Designing a minibinder against the phage neck terminator protein

The target is the phage neck terminator protein from an unclassified Exiguobacterium.

Target sequence: MINYREIKRILVQHIKTHTGHEVILQGSNDTQPAYPFCAYTLTSPYLPVSEAEVDGQLIEDVEMVFSFTWHSTDATEVQELAHQTVMLFKLTQHRQALGDLGISFVKVEGIQSRDTFLSIDTERKYGVDIRFRTRHIETSSGELIETVEYEQQL

Starting binder sequence: SENEEIFRLYDDRAYTAEELSEKYNISKDEVYERLLAYARSQSKELYEEQKEHVKKKRAEDRQ

Predicted structure:
């Protein structure tokens, strides 16, 4: 099973560490942090791109798309934070650090304003969708079915 | 509950055990124990995953 909890914690921690701002699960009922903050969601969790089966093991490369949306009161600030987020995953040092943890950057799927008409007077939003890749190994570890000695019945 | 809040900060917002230790004025070991207690209350699968995760984190902390 792909460890999505571990992957999301790694990505979230990476953004928190390098921006100094809070990162929250999109749609959470918890108290909203101070501006600026980033909201994330895993929008496409399972996009398999290659696979092989060897000795009862499925070995696959799986891509996934995370959406990161910055929130603040300043349109330029959220746009710059979205761009910075792209660089936090695209630059060689970051690719190497995340690669050592089993997560590869693939590409930016899009970067754009996410402002909504109803909230634009109070909040500005800008986000990026980023595609990552991980390798996953699934084992066919079925227990050997114990052979029950078969008593003959007439 | 406070254990649920600790778990959500850890799992959804990537708070470290150090940050949670400071926020709640408890030891890092108590943070890990509360993460395990919450996971156990939710499902067997979550508990087993969290147990392996905490085991790794405790080993890292000793280095």
């Amino acid at each position: 099973m792909i460890n999505y909890r571990e992957i999301k914690r790694i990505l979230v921690q990476h953004i928190k560490t390098h921006t100094g701002h809070e990162v929250i699960l999109q749609g959470s009922n918890d108290t909203q942090p101070a501006y600026p903050f980033c909201a994330y969601t895993l929008t496409s969790p399972y996009l398999p791109v290659s696979e092989a089966e060897v000795d009862g093991q499925l070995i696959e490369d799986v891509e996934m798309v995370f959406s990161f949306t910055w929130h603040s009161t300043d349109a330029t600030e959220v746009q710059e934070l979205a761009h910075q987020t792209v660089m936090l995953f695209k630059l060689t040092q970051h690719r190497q650090a995340l690669g050592d943890l089993g997560i590869s950057f693939v590409k930016v799927e899009g970067i754009q304003s996410r402002d909504t008409f109803l909230s634009i007077d109070t909040e500005r939003k800008y986000g990026v969708d980023i595609r990552f890749r991980t390798r996953h190994i699934e084992t066919s570890s079925g227990e050997l079915i114990e052979t029950v000695e078969y008593e003959q019945q007439l | 509950s406070e254990n649920e809040e600790i778990f959500r900060l850890y799992d959804d917002r990537a708070y470290t055990a150090e940050e949670l230790s400071e926020k709640y004025n408890i030891s890092k070991d108590e943070v890990y124990e509360r993460l395990l207690a919450y996971a156990r209350s939710q499902s067997k699968e979550l508990y087993e995953e969290q147990k392996e995760h905490v085991k790794k984190k405790r080993a890292e902390d000793r280095q």

However plausible they seem, all the structures and binding effects described here are computed predictions, not measurements.

Step 1. What happens with methionine in place of Gln50, a residue in the binder's fourth helix that has no steady contact with the target?

Result: Predicted affinity is about the same, and the starting design remains the baseline. Methionine finds no lasting partner either, which probably explains the indifference.

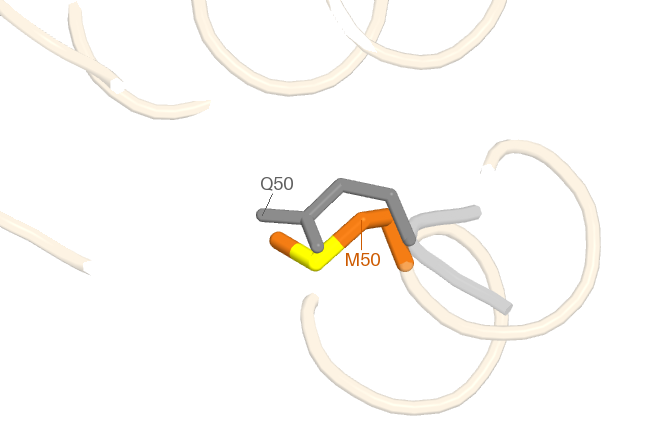
Methionine (orange) in place of binder Gln50 (gray), with no target residue, blue in these close-ups, near enough to be drawn. Throughout, dashed lines are the polar contacts of just the one model drawn; some don't hold up in repeat predictions, and the text doesn't count them.

Step 2. Arg13, in a binder loop, rests against target Ile24 and hydrogen-bonds to the backbone of target Thr31, while its own backbone bonds to target Lys16. What does glycine in place of Arg13 do?

Result: The modelled interface deteriorates sharply. The binder shifts, the glycine offers only a backbone hydrogen bond to target Gln13, and binder Asp11 and Asp12 lose their salt bridges to target Lys8. New contacts with target Lys16 apparently cannot make up for the missing side chain.

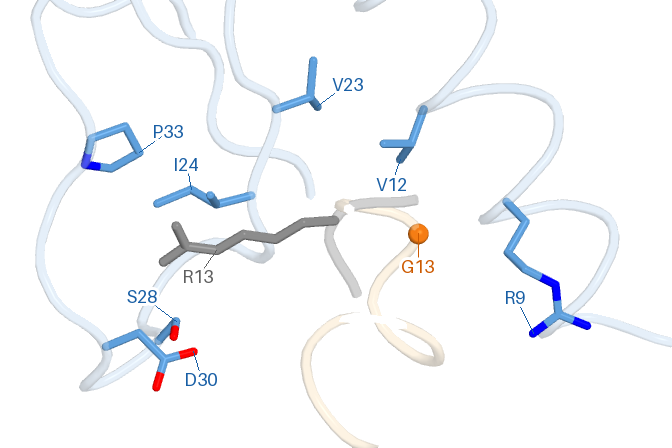
Glycine in place of binder Arg13, with target residues including Val23, Ile24 and Asp30.

Step 3. How does tyrosine in place of Arg13 fare, putting a ring where the binder meets target Ile24 and Thr31?

Result: Predicted affinity falls steeply. The binder cannot be placed reliably, so there are no new contacts to interpret, but bulk alone seems no substitute for a flexible, charged side chain.

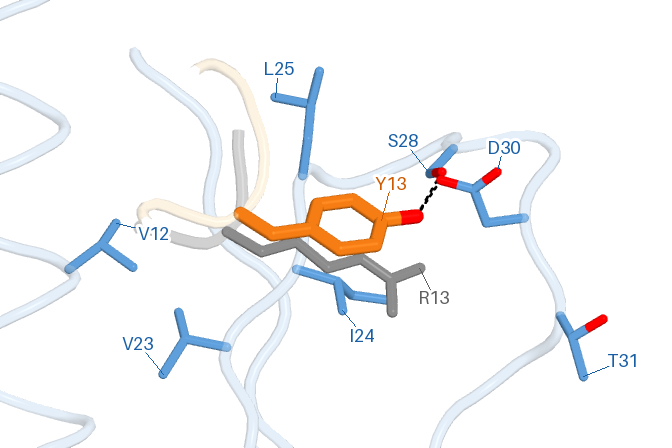
Tyrosine in place of binder Arg13, with target residues including Ile24, Asp30 and Thr31.

Step 4. Thr16, in the same binder loop, only grazes target Gln13. What comes of methionine in place of Thr16?

Result: The modelled interface holds about level, and threonine stays. The longer methionine does settle against target Gln13, but contact with this polar side chain seems to be worth little.

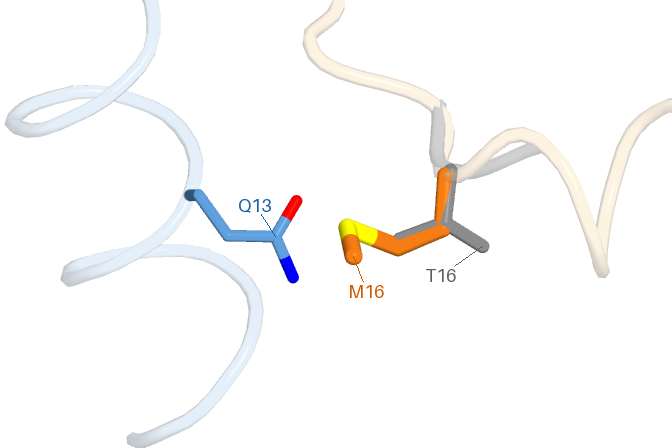
Methionine in place of binder Thr16, beside target Gln13.

Step 5. The methyl group of Ala14, also in the binder loop, sits against target Arg9, Val12 and Gln13. What is the effect of glycine in place of Ala14?

Result: Predicted affinity rises greatly, and this design becomes the baseline. Glycine only brushes target Val12, Gln13 and Lys16, but its neighbours rearrange. Binder Arg13 gains a salt bridge to target Glu22, binder Tyr15 leans on target Lys16, and binder Asp11 adds a backbone hydrogen bond to target Lys8. In exchange, Arg13 gives up its bonds to target Lys16 and Thr31, and binder Asp12 leaves target Leu25. Removing the methyl may let the loop fit more comfortably against the target helix.

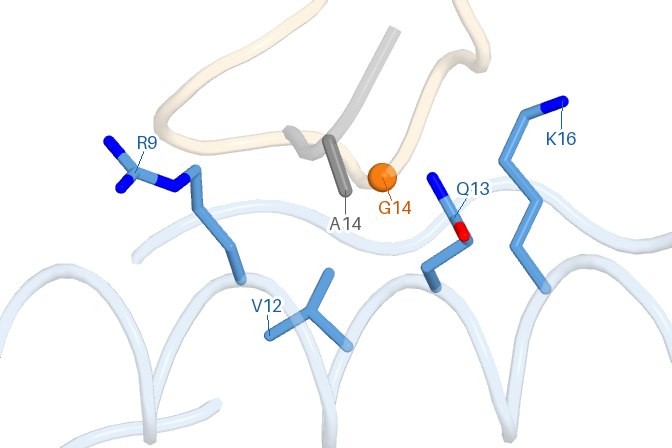
Glycine in place of binder Ala14, with target Arg9, Val12, Gln13 and Lys16.

Step 6. Asp12, at the end of the binder's first helix, makes a salt bridge with target Lys8 and a backbone hydrogen bond to target Tyr40. What follows from proline in place of Asp12?

Result: The modelled interface deteriorates severely, leaving no dependable binding arrangement. Proline restricts the backbone and lacks an amide hydrogen, so it may distort the turn from helix into loop.

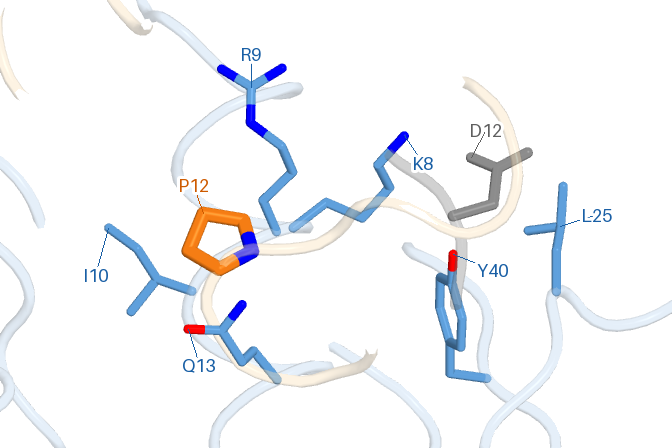
Proline in place of binder Asp12, overlaid on the baseline pose, with target residues including Lys8, Leu25 and Tyr40.

Step 7. Tyr10, in the binder's first helix, lies against target Arg9. How does the design respond to tryptophan in place of Tyr10?

Result: Predicted affinity falls. The larger ring still lies against target Arg9, but that arginine loses its salt bridges to binder Asp11 and Glu49, the latter turning to target Arg5. Tryptophan probably disturbs the charge pairing around it.

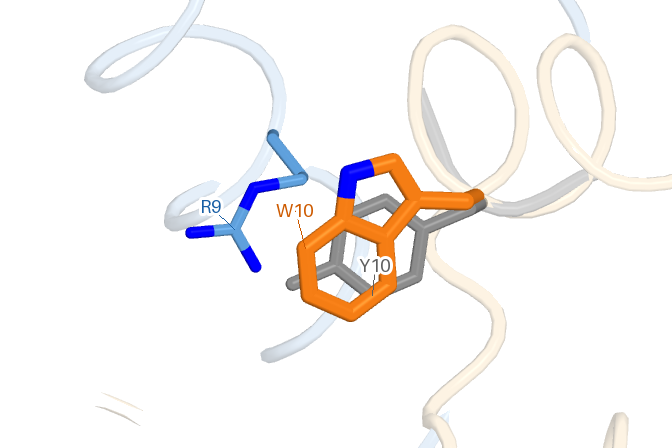
Tryptophan in place of binder Tyr10, beside target Arg9.

Step 8. What about histidine in place of Leu46, which presses on target Arg5 from the binder's fourth helix?

Result: The modelled interface deteriorates. Histidine hardly reaches target Arg5, and binder Glu49 loses its links to target Asn3 and Arg9. Leucine likely suits the hydrocarbon stretch of the arginine better than a polar ring does.

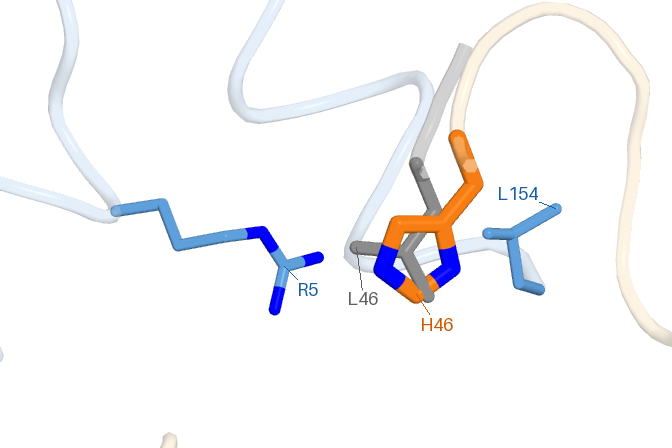
Histidine in place of binder Leu46, with target Arg5 and Leu154.

Step 9. In the binder loop, Tyr15 rests on target Lys16 and Glu22 and hydrogen-bonds to the latter. What does asparagine in place of Tyr15 bring?

Result: There is a large fall in predicted affinity. Asparagine keeps only a faint contact with target Lys16, and the salt bridge from binder Arg13 to target Glu22 disappears too. Although it can hydrogen-bond, asparagine seems too short to span this surface.

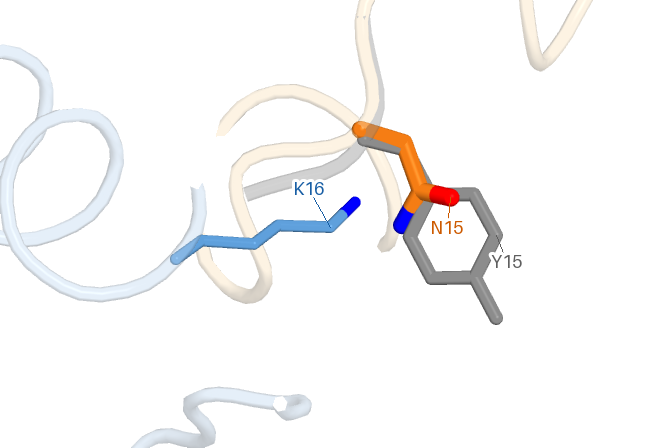
Asparagine in place of binder Tyr15, beside target Lys16, with the baseline binder overlaid on the new pose.

Step 10. Binder Arg13 now pairs with target Glu22 and lies against target Ile24. How does asparagine in place of Arg13 turn out?

Result: Predicted affinity falls. Contact with target Ile24 survives, but a neutral amide cannot form the salt bridge, a likely cause. A bridge gained between binder Arg8 and target Asp30 does not rescue the design.

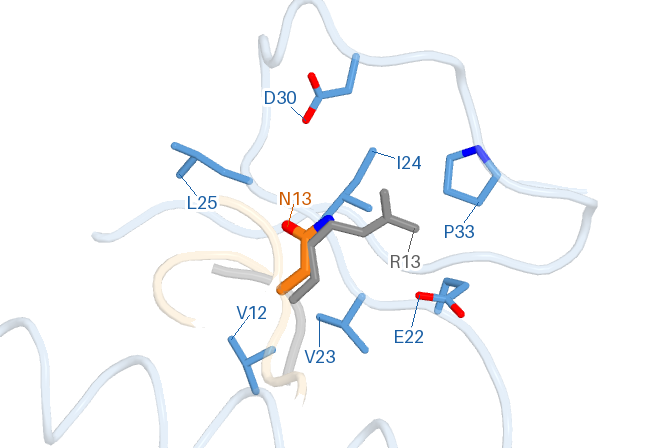
Asparagine in place of binder Arg13, with target residues including Glu22, Ile24 and Asp30.

Step 11. And serine in place of Arg13, at the same binder position facing target Glu22 and Ile24?

Result: Again the modelled interface deteriorates. Serine hydrogen-bonds to the backbone of target Val23 but keeps neither of arginine's contacts. Together, the replacements suggest that this position benefits from both reach and positive charge.

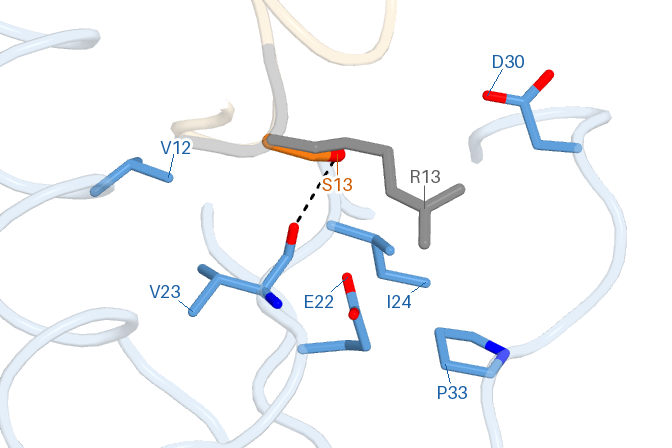
Serine in place of binder Arg13, with target residues including Glu22, Val23 and Ile24.

Step 12. What happens with glutamate in place of Tyr15, the binder ring lying across target Lys16 and Glu22?

Result: Predicted affinity falls a long way. Instead of pairing with the lysine, the new carboxylate sits near target Glu22, which also loses its bridge to binder Arg13. Repulsion between like charges probably compounds the loss of the ring.

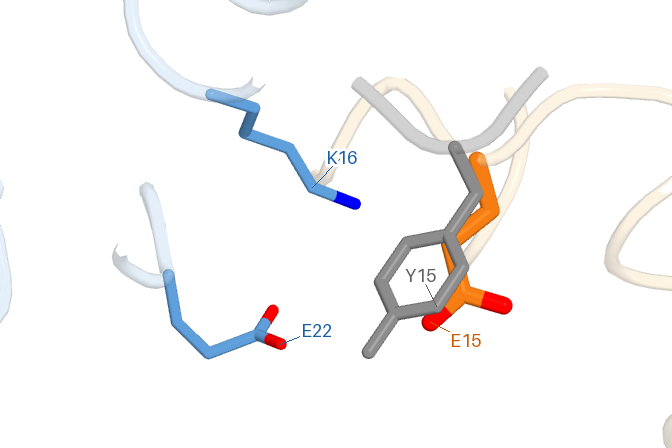
Glutamate in place of binder Tyr15, with target Lys16 and Glu22.

Step 13. Binder Asp12 meets target Lys8 through its charge and target Tyr40 through its backbone. What does valine in place of Asp12 do?

Result: Predicted affinity hardly moves, so aspartate stays. Valine keeps the backbone bond, while target Lys8 loses its salt bridges to binder positions 11 and 12. New links, from binder Arg8 to target Asp30 and from binder Arg13 to the backbone of target Val23, may compensate. The charge at position 12 appears dispensable.

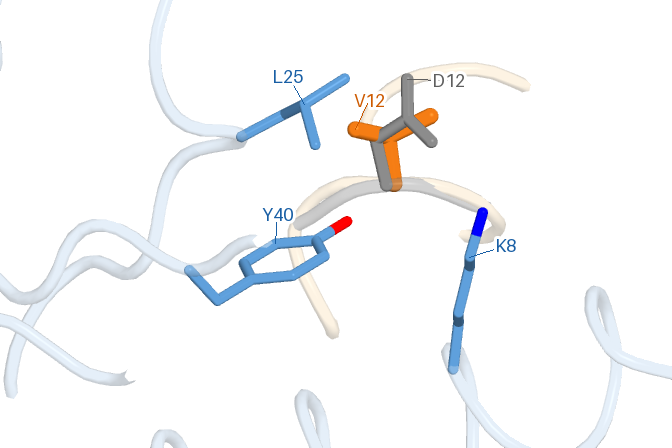
Valine in place of binder Asp12, with target Lys8, Leu25 and Tyr40.

Step 14. In the baseline, Arg8 of the binder's first helix only skims target Asp30. What comes of asparagine in place of Arg8?

Result: The modelled interface is essentially unchanged, and the mutation is not kept. Asparagine has no steady target partner, suggesting that little depends on this position.

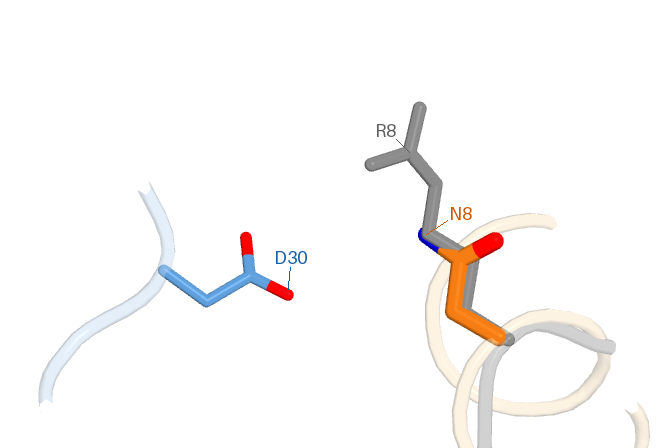
Asparagine in place of binder Arg8, with target Asp30.

Step 15. Gly14 in the binder loop lightly touches target Val12, Gln13 and Lys16. How does leucine in place of Gly14 fare?

Result: Predicted affinity falls drastically, and no trustworthy pose emerges. With glycine favored over both alanine and leucine, the likeliest reading is that the target helix leaves little room for a side chain.

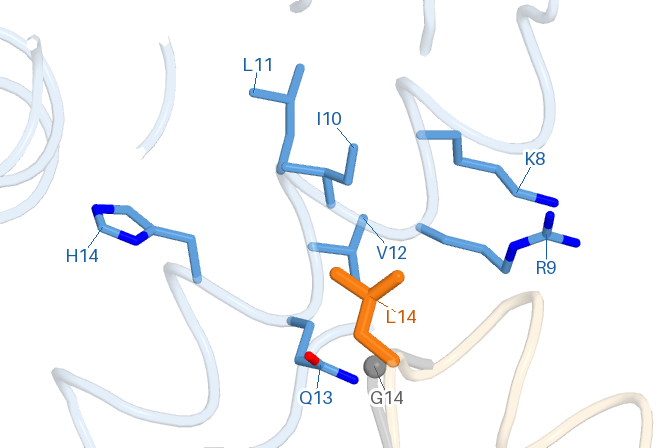
Leucine in place of binder Gly14, overlaid on the baseline pose, with target residues including Arg9, Val12 and Gln13.

Step 16. In the baseline carrying Gly14, binder Gln50 hydrogen-bonds to target Arg9. What is the effect of methionine in place of Gln50 here?

Result: The modelled interface improves, and Met50 joins Gly14 in the baseline. Methionine only grazes target Arg9, while binder Arg13 gains a salt bridge to target Asp30. The local contacts do not explain the gain. Since this mutation was neutral in step 1, its value seems to depend on the rest of the design.

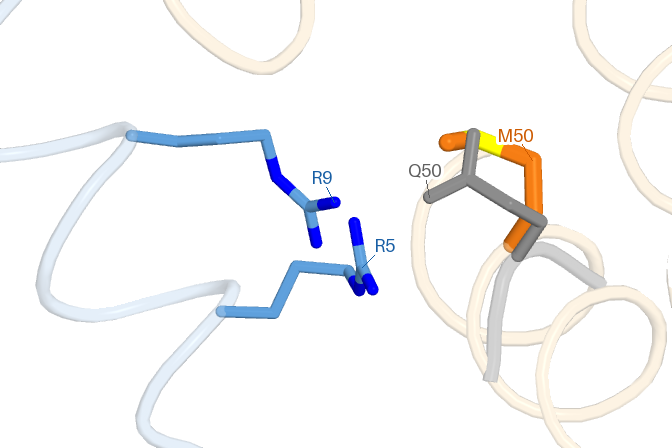
Methionine in place of binder Gln50, with target Arg5 and Arg9.

Step 17. His53, in the binder's fourth helix, hydrogen-bonds to target Glu6 and leans on target Arg9. What follows from phenylalanine in place of His53?

Result: The modelled interface deteriorates greatly. Phenylalanine makes only glancing contact with either residue. Its ring has no nitrogen to bond with the glutamate, which probably accounts for much of the loss.

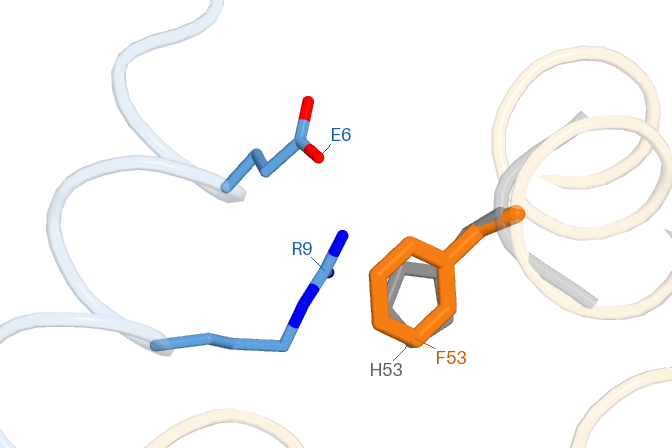
Phenylalanine in place of binder His53, with target Glu6 and Arg9.

Step 18. What about tryptophan in place of Asp12, the binder residue linked to target Lys8 and Tyr40?

Result: Predicted affinity falls sharply. Tryptophan keeps the backbone bond to target Tyr40 and reaches target Leu25, but the bridges to target Lys8 vanish, as does the one from binder Arg13 to target Asp30. Valine shed the Lys8 bridges at no evident cost, so bulk is the likelier problem.

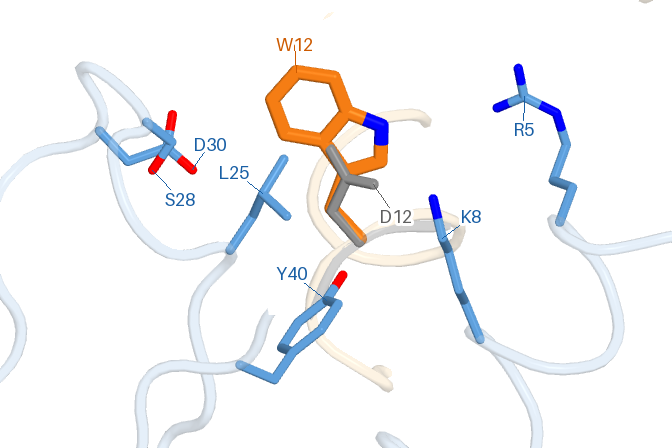
Tryptophan in place of binder Asp12, with target residues including Lys8, Leu25, Asp30 and Tyr40.

Step 19. Glu19, in the binder's second helix, forms a salt bridge with target Lys16. How does lysine in place of Glu19 turn out?

Result: A steep fall in predicted affinity follows. The new lysine has no lasting target contact, presumably because reversing the charge turns attraction to target Lys16 into repulsion.

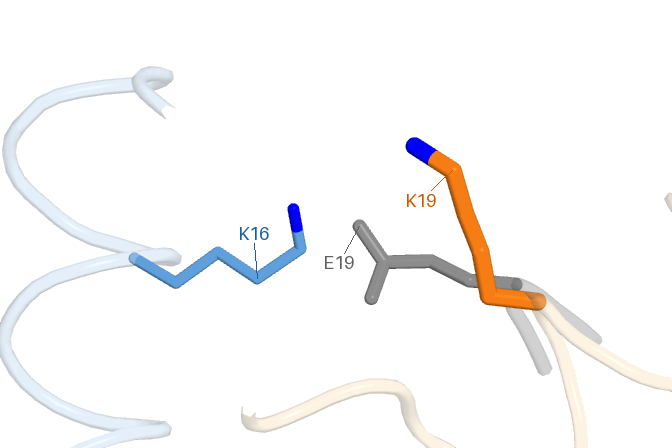
Lysine in place of binder Glu19, with target Lys16.

The best design overall has glycine in place of Ala14 and methionine in place of Gln50. Its interface is modelled with confidence, and its predicted affinity is far above that of the start.

Final binder sequence: SENEEIFRLYDDRGYTAEELSEKYNISKDEVYERLLAYARSQSKELYEEMKEHVKKKRAEDRQ

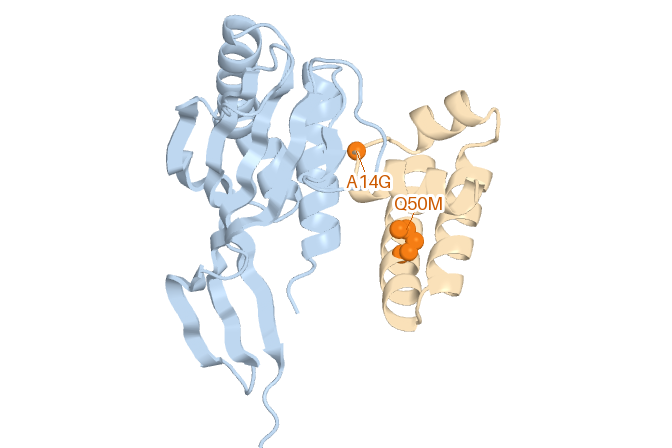
The final complex, with the target pale blue, the binder pale orange and the mutated positions, Gly14 and Met50, as orange spheres.

Against this target, the predictions favor a close-fitting binder loop with arginine at 13 to reach target Glu22, Ile24 and Asp30, glycine at 14 beside the target helix, and tyrosine at 15 across target Lys16 and Glu22. They also favor acidic partners for the target's basic residues: binder Glu19 for target Lys16 and, judging from contacts alone, binder Asp11 for target Arg5, Lys8 and Arg9, with binder Glu49 sharing Arg9. On the binder's helices, they prefer Tyr10 against target Arg9, Leu46 against target Arg5, and a hydrogen-bonding His53 for target Glu6. Methionine at 50 helps once Gly14 is present, while binder positions 8 and 16 tolerate the changes tried.

The binder changes to avoid, by these predictions, are a side chain at 14, proline or great bulk at 12, a larger ring at 10, a polar ring at 46, a nonpolar ring at 53, a short or acidic residue at 15, a positive charge at 19, and the loss of arginine at 13.